The target was a macro domain-like protein from the fungal family Cordycipitaceae; the sequence used may represent a single domain of the protein.

Target sequence: MPSPDAALTIHLLCMHDKDRAAYLRAAEHSPPPPSLVRSVSIHDCALAQLPASVRLDAVVSPANAYGRLDGAFDDALSRALAPADDYHALTRAAQAVLWRERRGYANPGSCTLVGLPASWAAPGSSSASRNVWGVRCLLLCPTMRVPENVTWDKEIVYRCVWSMLCAVDAHNRAAADEDRIASVLMTPLATGVGRVNENVWAAQLLLAMRHFDLALRNQDEFAALDVDRILTLDGEIRATYESNLRNGDS

Starting design, a 63-residue minibinder: MTPKELLEENLEELLDMIIDYLGDNMEKGTYREIIKIFLKENFDYSDEDIDFLVQEFMNELYY

Structure prediction before any mutation:
């Protein structure tokens, strides 16, 4: 069971006001659970403008299922995290892990942890990356196979966040203290190319955090869920669907 | 119509078209490069206006 000292610091990169506003509205109603989430900081900027004073262990990539890091936000990740003279190094690192663990395909809604070589950020190298935040790994959370609208997948954000939390939890149970993931940068998943509504994103982010915290605090129950509890969880997830949020908020 | 007017009147429709175009033309380069091709094929704007529109669509699609 995680302690308050093991709780995550979350940084939300919300370049658009609508995403920040959607998060704040949803969090007012259902705040992130303090036993799982130490704090949430919102940054109103693109990745390149994120202050160097922000310390990060991991960044969530809303990548495609094949680990190409050259789309919209993933282009920013490659420019920031790969060696300055080797743009495709991040893609090669991600695809090597996807081959080893998943034979090259990471289903949308999964999370794959991709470790970054410390040498990429080594001081004094002319090829050093622009990774001023201390990022040690990528949390590859595919929302799509190829560029496409994914609003037909009504809970893609919930699944990505759940899978990310599972991956971090599993990593941290095995990690030495210095290798623990304690701070994570996230974006409004799937709200760009994927066209997911920002209120759906915010609701599913917060619900996945609440459900995951509830699971950790109620391990015996969640190891043997009964039908009544399953139906409650199901109803809460369905309430985050775009059509149901309008009904739920009025 | 000006680039700003184009966005004001057509943003959602253009985003849908651009997303479809990205999916059909992944081999042509980065998202930025592909969007530039799309805009040059469909509009007769100056290079500066095209670059402005590319950046605006990249911002809309950032996540």
């Amino acid at each position: 069971m995680p302690s308050p000292d093991a709780a995550l610091t979350i940084h939300l990169l919300c370049m658009h006001d609508k995403d920040r506003a959607a998060y704040l509205r949803a969090a007012e109603h259902s705040p992130p659970p303090p036993s799982l989430v130490r704090s949430v900081s919102i940054h109103d900027c693109a990745l390149a403008q994120l202050p160097a004073s922000v310390r990060l262990d991991a960044v969530v990539s809303p990548a495609n299922a094949y680990g190409r890091l050259d789309g919209a936000f993933d282009d920013a990740l490659s420019r920031a995290l790969a060696p300055a003279d080797d743009y495709h190094a991040l893609t090669r690192a991600a695809q090597a892990v996807l081959w080893r663990e998943r034979r090259g395909y990471a289903n949308p809604g999964s999370c794959t942890l991709v470790g970054l070589p410390a040498s990429w950020a080594a001081p004094g190298s002319s090829s050093a990356s622009r990774n001023v935040w201390g990022v040690r790994c990528l949390l590859l959370c595919p929302t799509m196979r190829v560029p496409e609208n994914v609003t037909w997948d009504k809970e893609i954000v919930y699944r990505c966040v759940w899978s990310m939390l599972c991956a971090v939890d599993a990593h941290n149970r095995a990690a030495a203290d210095e290798d623990r993931i304690a701070s994570v940068l996230m974006t409004p998943l799937a709200t760009g190319v994927g066209r997911v509504n920002e209120n759906v994103w915010a609701a599913q982010l917060l619900l996945a955090m609440r459900h995951f915290d509830l699971a950790l605090r109620n391990q015996d129950e969640f190891a043997a869920l009964d039908v009544d509890r399953i139906l409650t969880l199901d109803g809460e997830i369905r309430a985050t669907y775009e059509s149901n949020l309008r009904n739920g908020d009025s | 119509m000006t680039p700003k007017e184009l966005l004001e009147e057509n943003l959602e429709e253009l985003l849908d078209m651009i997303i479809d175009y990205l999916g059909d033309n992944m081999e042509k380069g980065t998202y930025r490069e592909i969007i530039k091709i799309f805009l040059k094929e469909n509009f007769d704007y100056s290079d500066e206006d095209i670059d402005f529109l590319v950046q605006e669509f990249m911002n809309e699609l950032y996540y």

The target site consisted mostly of loops. At one end, Met15, Ala46, Phe73, Ala76, Thr187 and Pro188 met the binder's C-terminal Tyr62 and Tyr63. At the other, Val146, Pro147, Val193 and Arg195 faced the binder's first helix. All structures and outcomes described here were predicted computationally, and none was checked by experiment.

The first trial, E12L+Y62W, was predicted to weaken the binder's hold on the target relative to the starting design. Leu12, in helix 1, could not form the salt bridge that glutamate had made with target Arg195. Trp62, in helix 3, still lay against target Met15, Ala46, Phe73 and Ala76, but lost tyrosine's hydrogen bond to the Leu47 backbone. Either polar loss could have contributed, and the starting design remained the current lead.

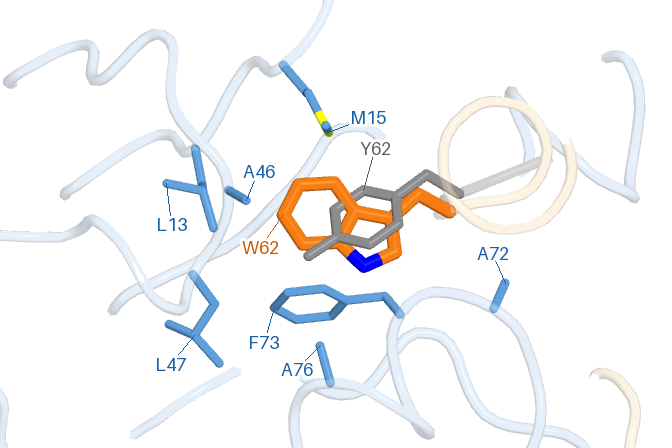
Y62W near target Met15, Ala46, Leu47, Phe73 and Ala76, with the old side chain in gray, the new one in orange and target residues in blue. Throughout, dashed lines are the polar contacts of just the one model drawn; the text goes by what most predictions agree on, which may be fewer bonds.

N59H+E60N was likely a wash and was not retained. In helix 3, His59 preserved asparagine's contact with target Met15 and its backbone hydrogen bond to His16, while adding packing and further hydrogen bonding with His16. Binder residue 60 stayed at the margin of the interface. The added contacts brought no evident net benefit.

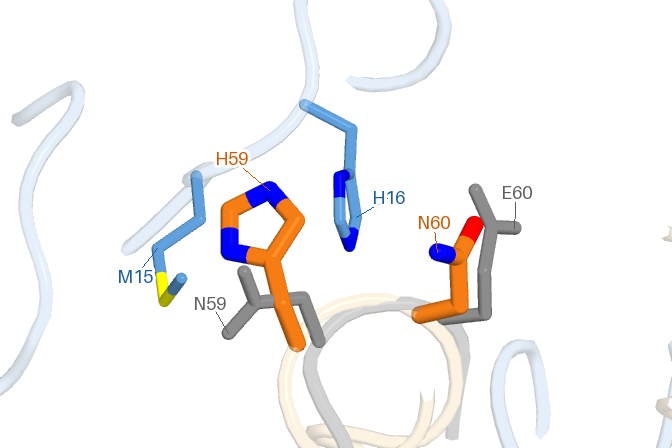
N59H+E60N beside target Met15 and His16.

With I19Y+Y63G, the binder was expected to engage the target about as readily as before. Tyr19, in helix 1, kept isoleucine's contacts with target Val193 and Arg195 and exchanged Glu148 for Gly192. Gly63 gave up tyrosine's packing on target Met15, Phe73, Thr187 and Pro188 and its hydrogen bonding to the Leu13 and Met15 backbone. New backbone hydrogen bonds, from Gly63 to target Ala190 and from binder Tyr31 to target Asp70, may have compensated. The current lead was unchanged.

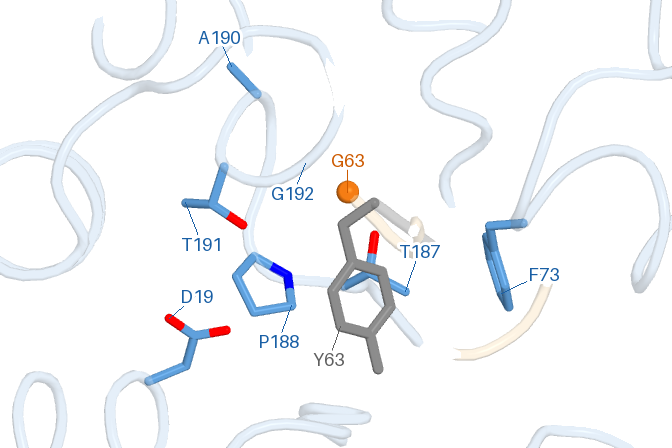
Y63G near target Phe73, Thr187, Pro188 and Ala190.

According to the prediction, E12W+Y63W made the binder far worse at holding the target, and it was discarded. The variant could not be placed reliably, so its contacts were unknown. Tryptophan removed both the charge that had paired with target Arg195 and the terminal tyrosine's hydroxyl, and its bulk may have been hard to accommodate.

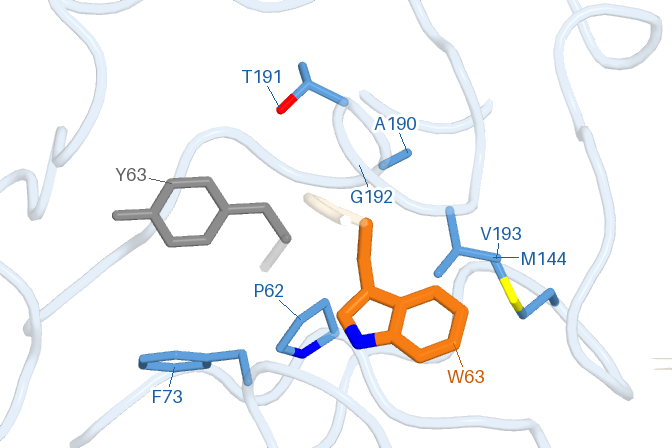
Y63W, with the variant laid onto the earlier design's pose, near target Pro62, Phe73, Met144 and Val193.

G23S+T30N was likely an improvement and became the current lead. Ser23, in helix 1, only grazed target Val146 and Pro147, much as glycine had grazed Pro147. Asn30, in the following loop, lost threonine's faint contact with target Asp70, and the salt bridge from binder Asp16 to target Arg195 also disappeared. The contacts did not explain the gain, although replacing glycine may have steadied the helix.

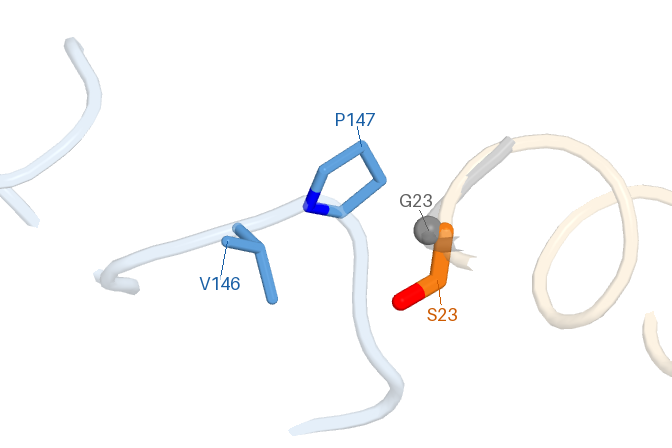
G23S beside target Val146 and Pro147.

After L15M+N59D, predicted binding was essentially as before, and neither mutation was kept. The binder's new Met15, in helix 1, rested against target Arg195, which leucine had only brushed in the current lead. Asp59 reproduced asparagine's contacts with target Met15 and His16, suggesting that this position could accommodate a negative charge.

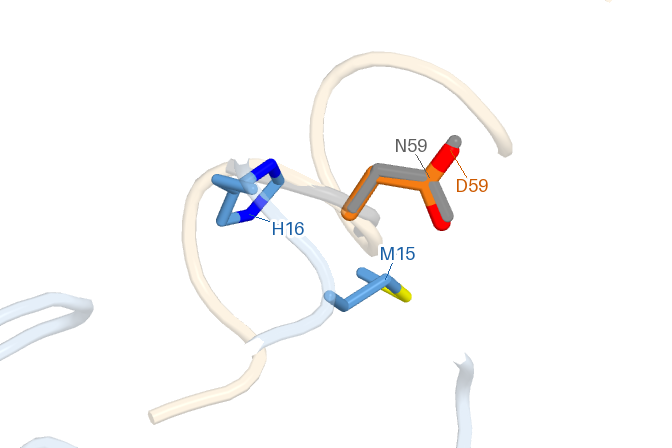
N59D beside target Met15 and His16.

L15Q+S23W left the binder much less able to hold the target in the model and was dropped. No dependable binding arrangement emerged. Both original residues had made only glancing contacts, Leu15 with target Arg195 and Ser23 with target Val146 and Pro147. An indole may have crowded the latter loop, but an effect of the polar glutamine could not be excluded.

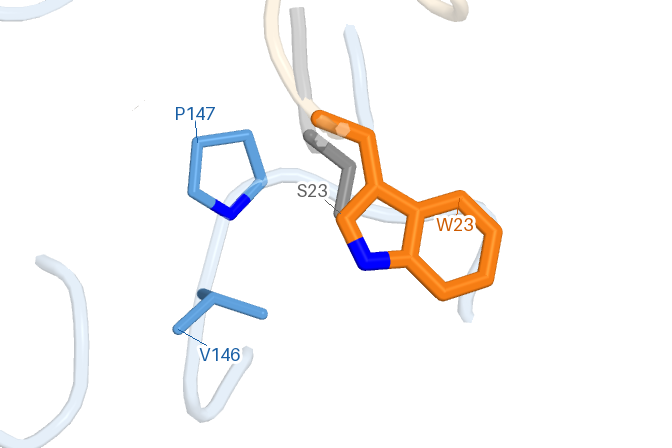
S23W beside target Val146 and Pro147.

Y31L+L61Y was likely a setback, leaving the current lead in place. Tyr31, in helix 2, had spanned target Gly71, Ala72 and Pro147, whereas leucine reached only Ala72. Tyr61, in helix 3, contacted target Val193 just as leucine had. The shorter reach at position 31 was a plausible cause, and the return of the salt bridge between binder Asp16 and target Arg195 did not make up the deficit.

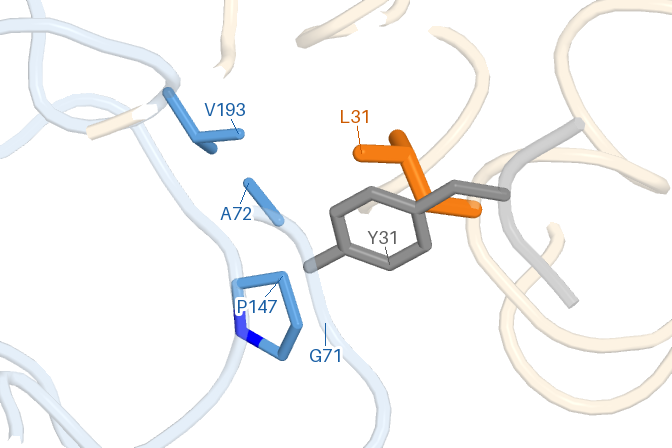
Y31L near target Gly71, Ala72, Pro147 and Val193.

With E27G+N59E, the binder was predicted to engage the target more readily, and both mutations were carried forward. Loop residue 27 had no lasting target contact in either form. Glu59 kept asparagine's contacts with target Met15 and His16, while binder Ser23 now settled against target Pro147. Glycine may have let the loop adjust and brought helix 1 closer, but the two mutations were not assessed separately.

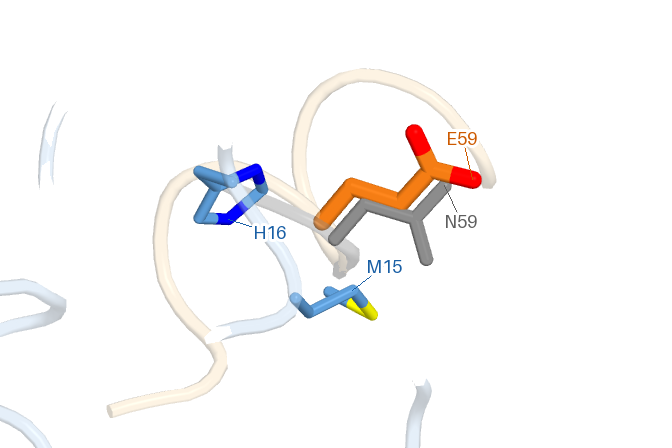
N59E beside target Met15 and His16.

According to the prediction, S23D+E59V greatly weakened the binder's hold, and it was not adopted. Asp23 lost serine's packing on target Pro147, perhaps because a carboxylate was poorly suited to this nonpolar surface. Val59 kept the backbone hydrogen bond and lay against target Met15 and His16, although binder Tyr63 lost a contact with His16 that it had in the current lead. Valine's low helix propensity could also have mattered.

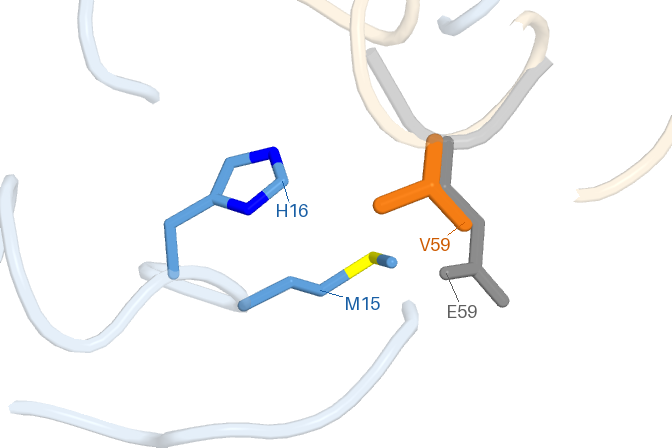
E59V beside target Met15 and His16.

L22F+Y63F was likely a step backward and was set aside. Phe22, in helix 1, contacted target Pro147 as leucine had, but binder Ser23 no longer packed there. Phe63 remained among target Met15, Phe73, Thr187 and Pro188 and added Leu13 and Cys14, while losing His16. Lacking a hydroxyl, it no longer hydrogen-bonded to the Leu13 and Met15 backbone, which may have left those polar groups covered but unpaired.

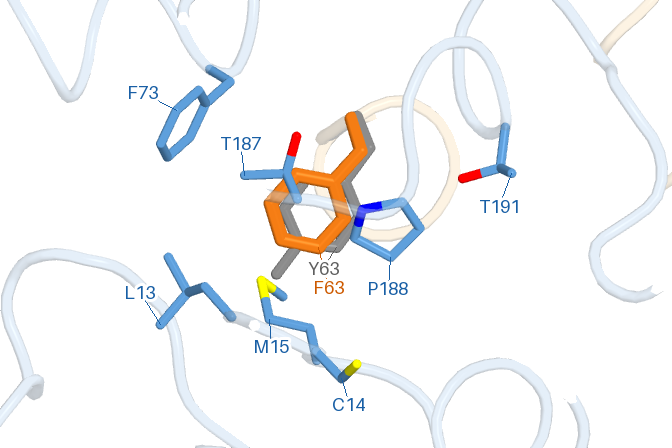
Y63F among target Leu13, Cys14, Met15, Phe73, Thr187 and Pro188.

After S23V+Y63I, the binder was expected to bind far less readily, and the current lead stood. Val23 still met target Pro147, but Ile63 lost all of tyrosine's interactions and packed only on target Pro62. Binder Tyr31 also left target Pro147, and binder Tyr62 lost its backbone hydrogen bond with target Phe73. These dispersed losses suggested a shift of the whole binder, to which either branched side chain could have contributed.

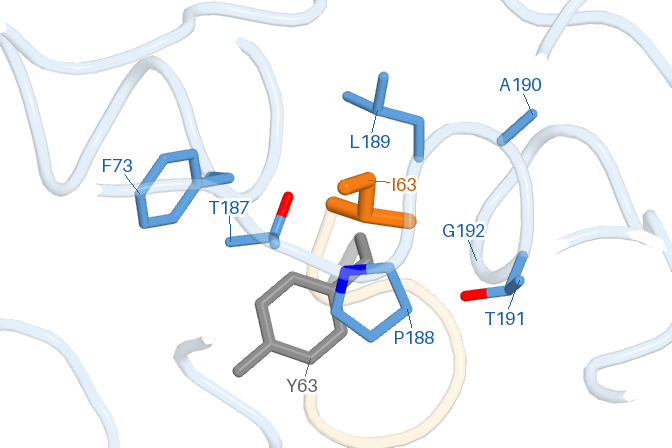
Y63I near target Phe73, Thr187, Pro188 and Ala190.

E60Y+Y62V loosened the modelled hold on the target and was not retained. Tyr60, like glutamate, only skirted target Thr191, Gly192 and Arg195. Val62 kept the backbone hydrogen bond with target Phe73 but lost both the packing on Met15, Ala46, Phe73 and Ala76 and the hydrogen bond to Leu47. Binder Glu59 also came away from target Met15. Valine was probably too short to cover this hydrophobic patch.

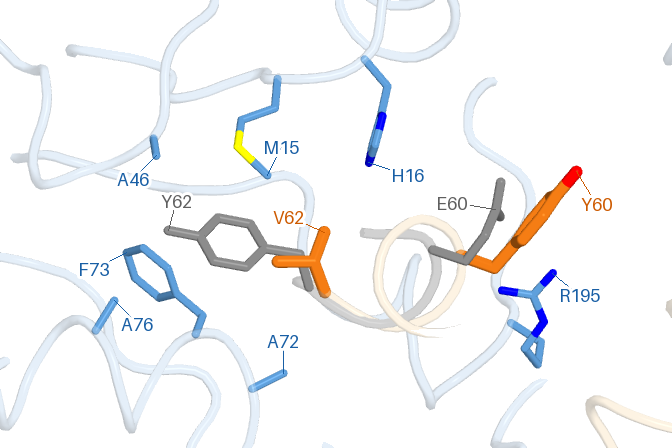
E60Y+Y62V with target Met15, His16, Ala46, Phe73, Ala76 and Arg195.

I19E+E60N was likely a major setback and was discarded. Isoleucine had lain against target Glu148, Val193 and Arg195. Glu19 kept the Val193 contact, hydrogen-bonded to the Asn149 backbone and formed a salt bridge with Arg195, as binder Asp16 again did. Asn60 remained peripheral and had appeared earlier in a neutral pair, pointing toward position 19. The cost of partly burying a charge near target Glu148 may have outweighed the new polar interactions.

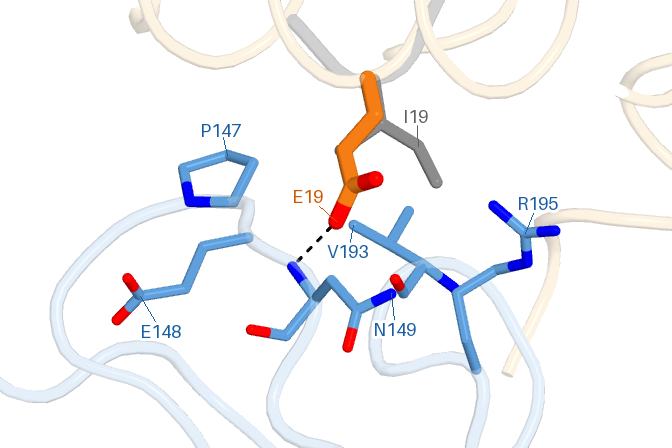
I19E near target Glu148, Asn149, Val193 and Arg195.

With S23M+Y63G, predicted binding fell sharply, and the current lead was kept. Binder Met23 packed on target Val146 instead of Pro147, and Gly63 made only fleeting contacts, without the Ala190 hydrogen bond seen earlier. Binder Tyr31 again left target Pro147, and binder Tyr62 lost its backbone bond with target Phe73. Because Y63G had been tolerated alongside I19Y in the starting design, its cost apparently depended on context, or the methionine was largely responsible.

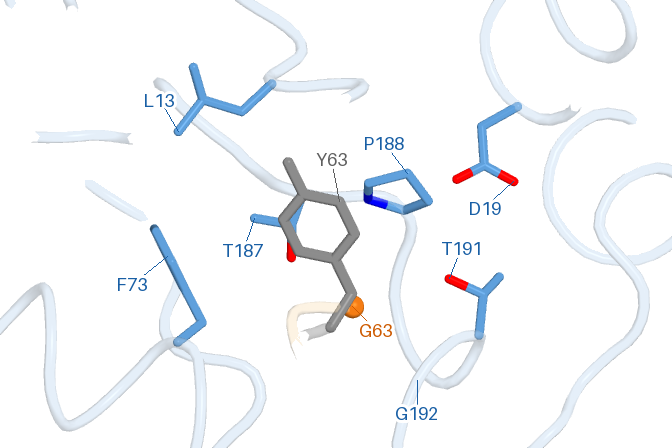
Y63G near target Leu13, Phe73, Thr187 and Pro188.

The best design overall carried G23S+E27G+T30N+N59E. It had a confidently modelled interface and was predicted to bind far better than the starting design.

Final sequence: MTPKELLEENLEELLDMIIDYLSDNMGKGNYREIIKIFLKENFDYSDEDIDFLVQEFMEELYY

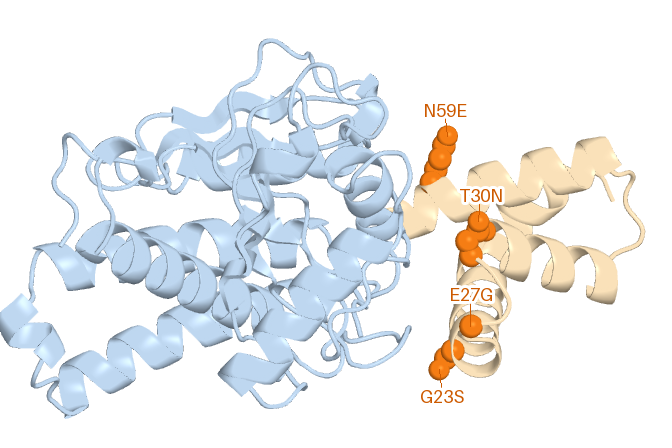
The final complex, with the target in pale blue, the binder in pale orange and side chains differing from the start as orange spheres.

Overall, the predictions favored binder tyrosines that combined packing with hydrogen bonding to the target backbone: Tyr62 over Met15, Ala46, Phe73 and Ala76, reaching Leu47, and Tyr63 against Phe73, Thr187 and Pro188, reaching Leu13 and Met15. They also favored a ring at binder position 31 long enough to span target Ala72 and Pro147. The target's Val146, Pro147 and Val193 appeared to suit the hydrophobic binder residues Ile19, Leu22, Met26 and Leu61, with a small serine at position 23 and Glu12 pairing with target Arg195. Binder position 59 accepted several polar side chains while keeping its backbone bond to target His16. Although every mutation was assessed in a pair, the predictions argued against a charge at binder position 19, a larger or charged residue at 23, a shorter one at 31, and replacement of either terminal tyrosine without compensating contacts.